Shaping a nanobody against a DinB-like protein

A tryptophan on a loop, flanked by leucine and glycine, is the most distinctive residue of this site on a DinB-like domain-containing protein from Staphylococcaceae. All structures and binding outcomes here are computed, with no experiment behind them.

Target sequence: MIREQFQASYNLLKKHIKDIDEEKATLQPAIANNNIKWQLGHLILLNDFLVFETINGQKVLEQSAAKYFLWGTSPINFDGNEPSFDELKVLLNEQLDRIFNSLEKQLEKDRNEPIVLKDVDIVMNNFNESIHFAIIHTNRHFGQIVLLKSMISELD

Starting nanobody: QVQLVESGGGMVQPGGSLRLSCAASGFTFSGALMHWVRRAPGKGPEWVSTILDQFGLIYYADSVKGRFTISRDNAKNTLYLQMNSLKPEDTALYYCAKTDVTGDTDGDSPTYWGQGTQVTVSS

This is the structural model for those sequences.
Amino acid sequence: MIREQFQASYNLLKKHIKDIDEEKATLQPAIANNNIKWQLGHLILLNDFLVFETINGQKVLEQSAAKYFLWGTSPINFDGNEPSFDELKVLLNEQLDRIFNSLEKQLEKDRNEPIVLKDVDIVMNNFNESIHFAIIHTNRHFGQIVLLKSMISELD
Amino acid sequence: QVQLVESGGGMVQPGGSLRLSCAASGFTFSGALMHWVRRAPGKGPEWVSTILDQFGLIYYADSVKGRFTISRDNAKNTLYLQMNSLKPEDTALYYCAKTDVTGDTDGDSPTYWGQGTQVTVSS
């Protein structure tokens, strides 16, 4: 089931971002705290962490990407050295393949440190838990991307 | 209530070393997303380093990579920054910071700051 959930989530996400170029991805509606580019980068960065934690060679983003996309960041941090939106679309596809290649192995492993999300009363001690949360987190940000896309369309 | 108290700043010659400490209280320190941020005179904040997981989520600004080491001691609720090969451009007020790790974020995760500790690198 979890493989199908990743596939469906990434297919829907790819469908909605396919026609979004760099200019549209970086537009930030006045009422929003970020933009589509940030949302996609954040989603990719967090799935690298939630699925792989420390596995060298499996993450699709470099550690330096955290300054653009980690919790507490926003598009104001973009300085031209962050990945482009087209690069992020490519990395999204690559990440799905790496998740599928590692999924069975990762689902059986404990994390080196727990993830504590006190705002939702979640503690994740193993990759089964953090990988299942990755599905929830992916679809939450997918919903925000769809909303941002609608807001940007009204600006035309 | 989140409290962060930095210490270990001071004056040092170029090429020298300092170790900064940040005593944390009012939250579960283990697994917390912690940062060092610095502000040079007349400049805005510059991110230096981040640690979420001492095994896999440690990041450095390019300007300090290889010279600075972030670490944490969860038993003592203390964050550290070991600064080696210090340069005059490292002169700044250094802040310890904590960002909330949330499952319900749209990029608006609050960050809490200490009062900072001054580092001065000069001949």

Numbering runs sequentially along each chain, not by an antibody scheme. Each round modifies the current lead, initially the starting nanobody.

1. Q: Do V to A at position 101 and T to G at position 102 lose or gain affinity? A: They lose predicted affinity and are dropped. The original CDR3 residues rest against target W71 and D119, respectively. The variant cannot be placed reliably, so lost packing is only a plausible explanation.

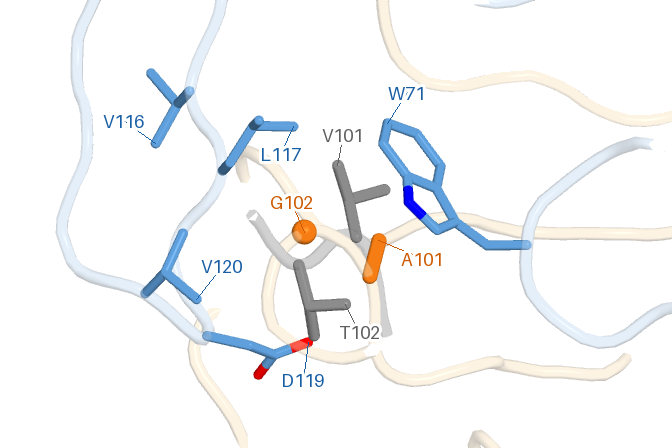
V to A at position 101 and T to G at position 102, with old side chains gray, new ones orange and target residues, including W71 and D119, blue. Throughout, dashed lines are the polar contacts of just the one model drawn; some don't hold up in repeat predictions, and the text doesn't count them.

2. Q: Does binding rise after L to I at position 52 and G to F at position 103? A: Yes, predicted binding rises, and both are kept. In CDR3, F103 nestles against target V120, F133 and R140, while its backbone hydrogen-bonds to target D119 and R140, which glycine only grazed. The binder shifts, and CDR2 position 52 trades target F49 for a light touch on L70. Covering hydrophobic surface probably helps, though neither substitution is tested alone.

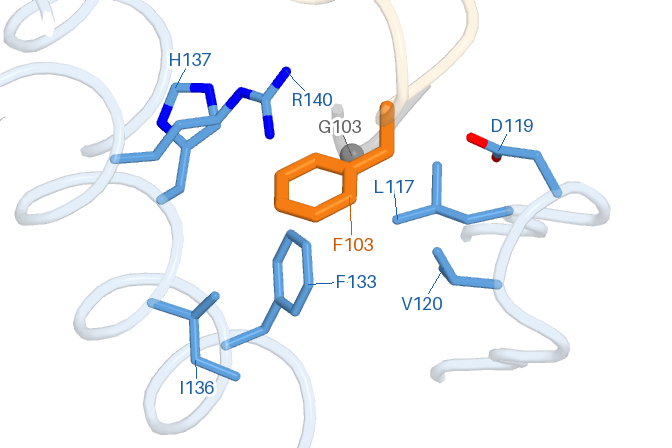
G to F at position 103, with target D119, V120, F133 and R140.

3. Q: Do L to T at position 33 and S to T at position 109 strengthen or weaken the complex? A: They strengthen the modelled complex and carry forward. CDR1 position 33 stays against target G72, while CDR3 position 109 goes from brushing target N33 to a backbone-to-backbone hydrogen bond with it. Binder Y59 also gains a hydrogen bond to target L61's backbone, suggesting better overall seating.

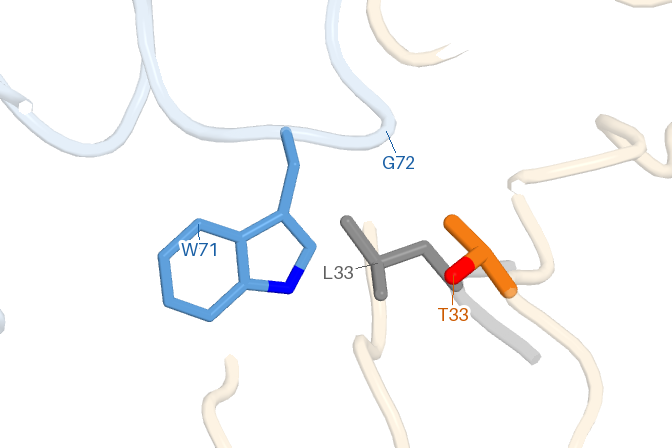
L to T at position 33, with target W71 and G72.

4. Q: Do Q to G at position 54 and V to P at position 101 cost any binding? A: Yes, predicted binding drops, so the current lead stays. Position 54 gives up faint contact with target V116, and position 101 leaves target W71, merely skimming D119. Binder I52 and F103 also lose some packing, perhaps because glycine and proline alter the loops' shapes.

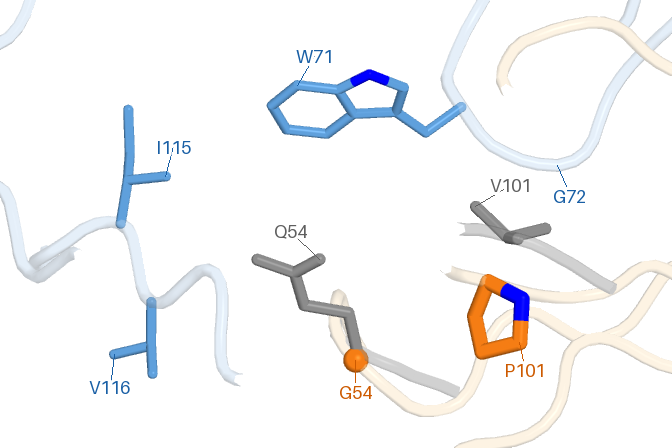
Q to G at position 54 and V to P at position 101, with target W71 and V116.

5. Q: Might L to V at position 57 with F to A at position 103 bind more poorly? A: Yes, poorer binding is expected, and neither is kept. Position 57 loses light contact with target L61 and L70. Binder A103 retains the backbone hydrogen bonds but loses packing against target F133 and R140, suggesting that the ring itself contributes.

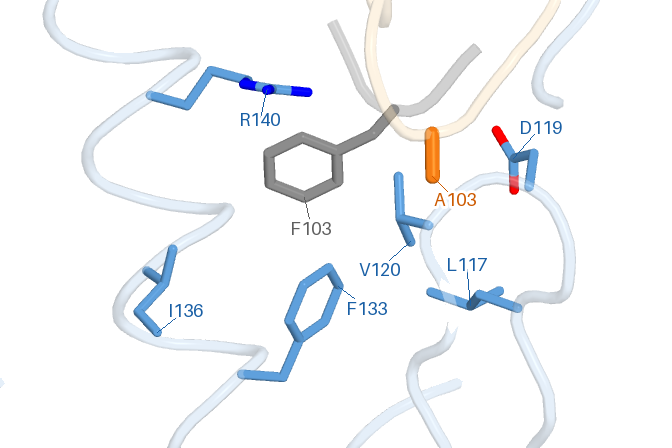
F to A at position 103, with target V120, F133 and R140.

6. Q: Would V to I at position 101 with F to Y at position 103 bind less well than the current lead? A: No, it is predicted to bind better and becomes the current lead. The larger I101 keeps target W71 and also reaches G72. Binder Y103 preserves phenylalanine's contacts except that with target L117. Fuller coverage of the tryptophan loop may help, but the two effects cannot be separated.

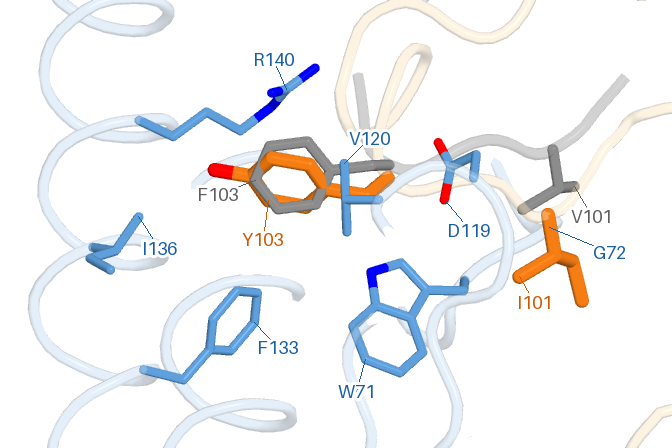
V to I at position 101 and F to Y at position 103, with target W71, G72 and F133.

7. Q: Is affinity lost or gained with T to L at position 50 and Y to I at position 59? A: Computed affinity is lost, and both are discarded. These CDR2 hydroxyls hydrogen-bond to target N77 and the backbone of L61, respectively, which hydrocarbon side chains cannot do. Binder L50 only grazes target T73, while I59 keeps target K67 but loses A66.

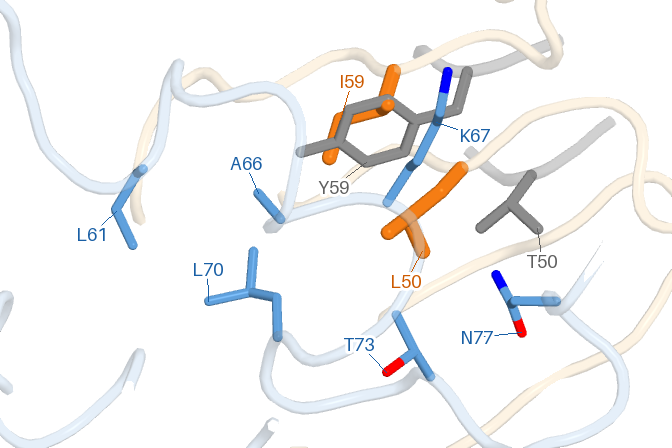
T to L at position 50 and Y to I at position 59, with target L61, K67 and N77.

8. Q: Does binding rise after Y to R at both positions 59 and 103? A: No, predicted binding falls sharply, and the tyrosines stay. No dependable arrangement emerges, so there are no new contacts to explain it. The tyrosines lie against target K67 and R140, where arginines might meet charge repulsion.

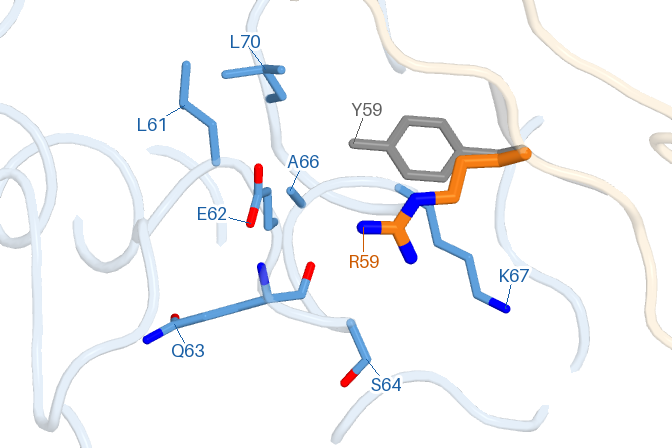
Y to R at position 59, laid onto the earlier design's pose, with target L61, A66 and K67.

9. Q: Do T to L at position 105 and P to E at position 110 strengthen or weaken the complex? A: They greatly weaken the modelled complex and are dropped. Position 105 exchanges slight contact with target R140 for packing against L117 and F133, while position 110 still brushes target N33. However, binder D106 loses its packing against target R140, and binder G107 its hydrogen bond to target Q39. The new hydrophobic contact may pull CDR3 out of place.

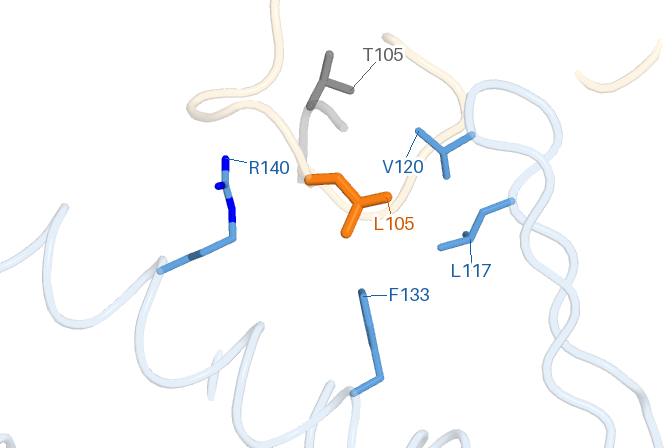
T to L at position 105, with the old binder laid onto the new pose beside target L117, F133 and R140.

10. Q: Is there a binding cost to T to A at position 50 with T to S at position 109? A: Yes, a loss is predicted, so both threonines remain. Position 109 skims target N33 either way. Alanine lacks the hydroxyl that bonds to target N77, and framework contacts with target I76 and N81 disappear. Round 7 shows the same losses, suggesting that binder T50 steadies this region.

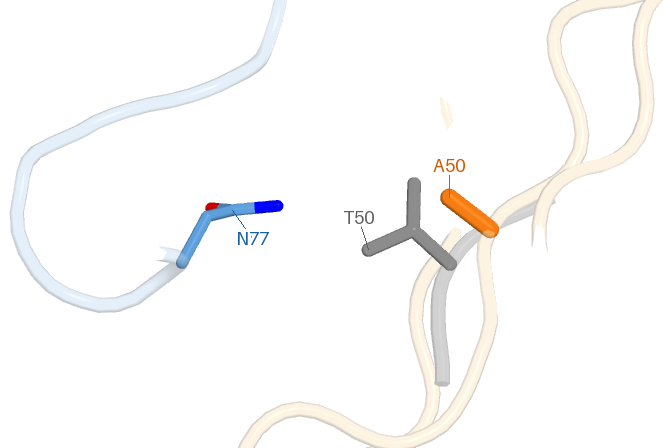
T to A at position 50, with target N77.

11. Q: Might D to S at position 100 with P to N at position 110 bind more poorly? A: Yes, weaker binding is expected, and the current lead stands. Binder N110 hydrogen-bonds to target N33, which proline only brushed. However, positions 100 and 101 lose touch with target G72, and framework W47 leaves target I76, apparently outweighing the new bond.

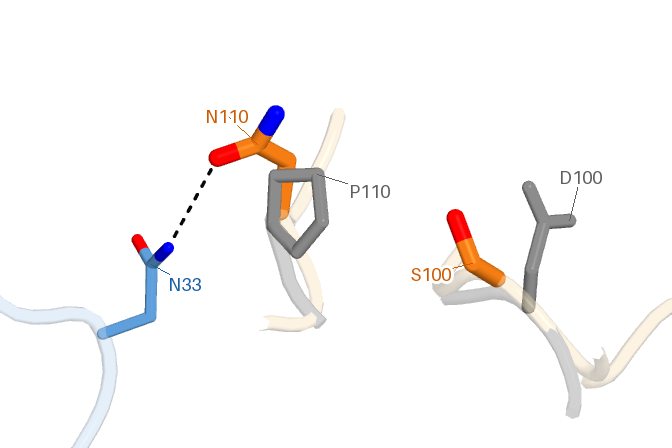
D to S at position 100 and P to N at position 110, with target N33.

12. Q: Would D to S at position 100 with Y to D at position 103 bind less well? A: Yes, far less well by prediction, so neither carries forward. Position 100 still grazes target G72, but binder D103 abandons target D119, V120, F133 and R140 for W71, which binder I101 releases. A short, charged side chain probably suits the hydrophobic patch poorly.

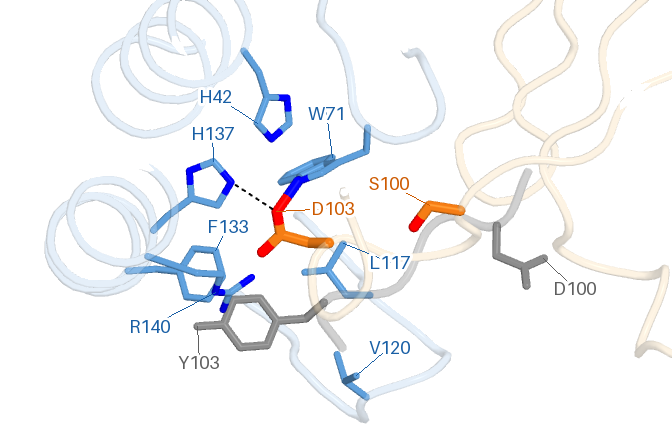
D to S at position 100 and Y to D at position 103, with target W71, F133 and R140.

13. Q: Do I to V at position 52 and Y to W at position 103 lose or gain affinity? A: They lose predicted affinity and are set aside. Binder W103 keeps tyrosine's contacts and adds target I136 and H137, but the shorter V52 loosens against target L70. Hydrogen bonds from binder T50 to target N77 and binder D106 to target W71 vanish, so extra local packing may compromise the wider fit.

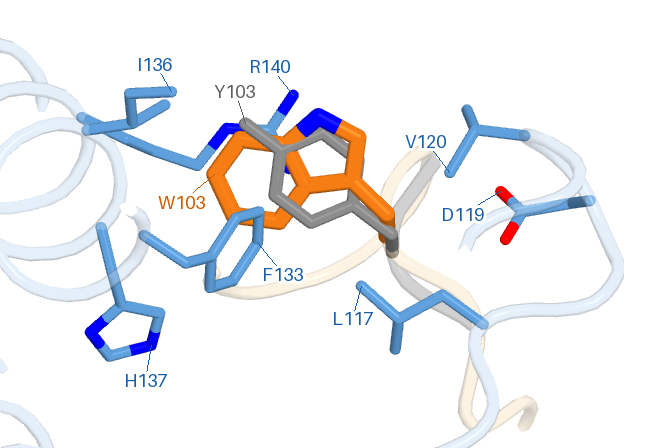
Y to W at position 103, with target F133, I136 and H137.

14. Q: Does binding rise after T to H at position 33 and Y to F at position 103? A: No, computed binding falls steeply, leaving the current lead unchanged. Position 33 moves from target G72 to W71, and position 103 swaps packing against target R140 for I136. Binder T50, T99 and D106 lose hydrogen bonds. Since phenylalanine serves in earlier leads, histidine's bulk is the likelier cause, though unproven.

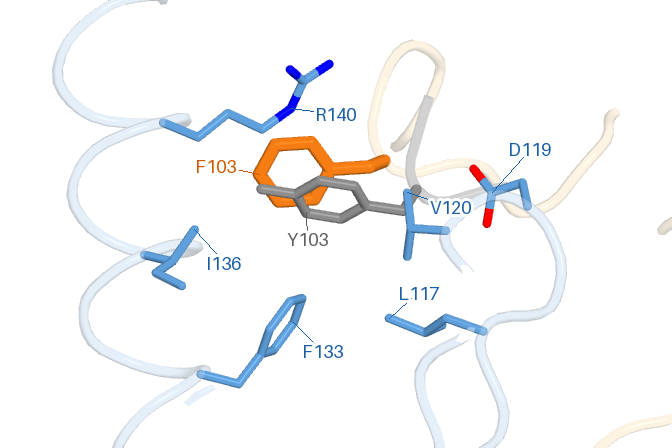
Y to F at position 103, with target F133, I136 and R140.

15. Q: Do Y to F at position 103 and G to E at position 107 strengthen or weaken the complex? A: They are predicted to weaken it severely and are not kept. Binder G107 hydrogen-bonds through its backbone to target N34 and Q39, where glutamate may not fit. With no trustworthy placement for the variant, this remains conjecture.

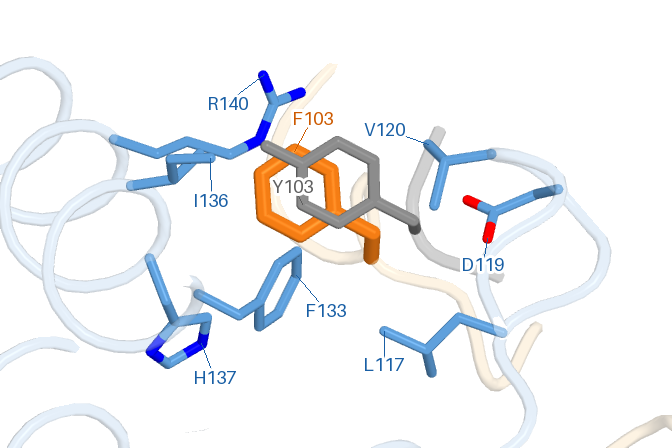
Y to F at position 103, with target V120, F133 and H137.

The best design comes from round 6 and carries T33, I52, I101, Y103 and T109. It is predicted to bind far better than the start, with moderate confidence in its interface.

Final nanobody: QVQLVESGGGMVQPGGSLRLSCAASGFTFSGATMHWVRRAPGKGPEWVSTIIDQFGLIYYADSVKGRFTISRDNAKNTLYLQMNSLKPEDTALYYCAKTDITYDTDGDTPTYWGQGTQVTVSS

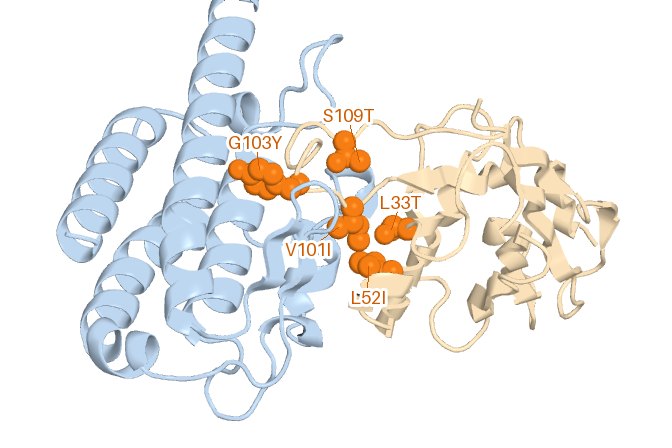
The final complex, with the target pale blue, the binder pale orange and side chains that differ from the start as orange spheres.

The predictions favor an interface carried largely by CDR3: an aromatic residue at 103, tyrosine in the best design, against target V120, F133 and R140, and a branched hydrophobic residue at 101 against target W71. Binder D106 hydrogen-bonds to target H42, W71, H137 and H141, with glycine beside it at 107. Outside CDR3, they favor compact threonine at 33, isoleucine at 52, and hydroxyl-bearing T50 and Y59.

Because substitutions come in pairs, individual preferences remain inferences. The predictions disfavor small or charged residues at 103, alanine or proline at 101, bulkier replacements for T33 or G107, and new contacts made at the expense of existing hydrogen bonds.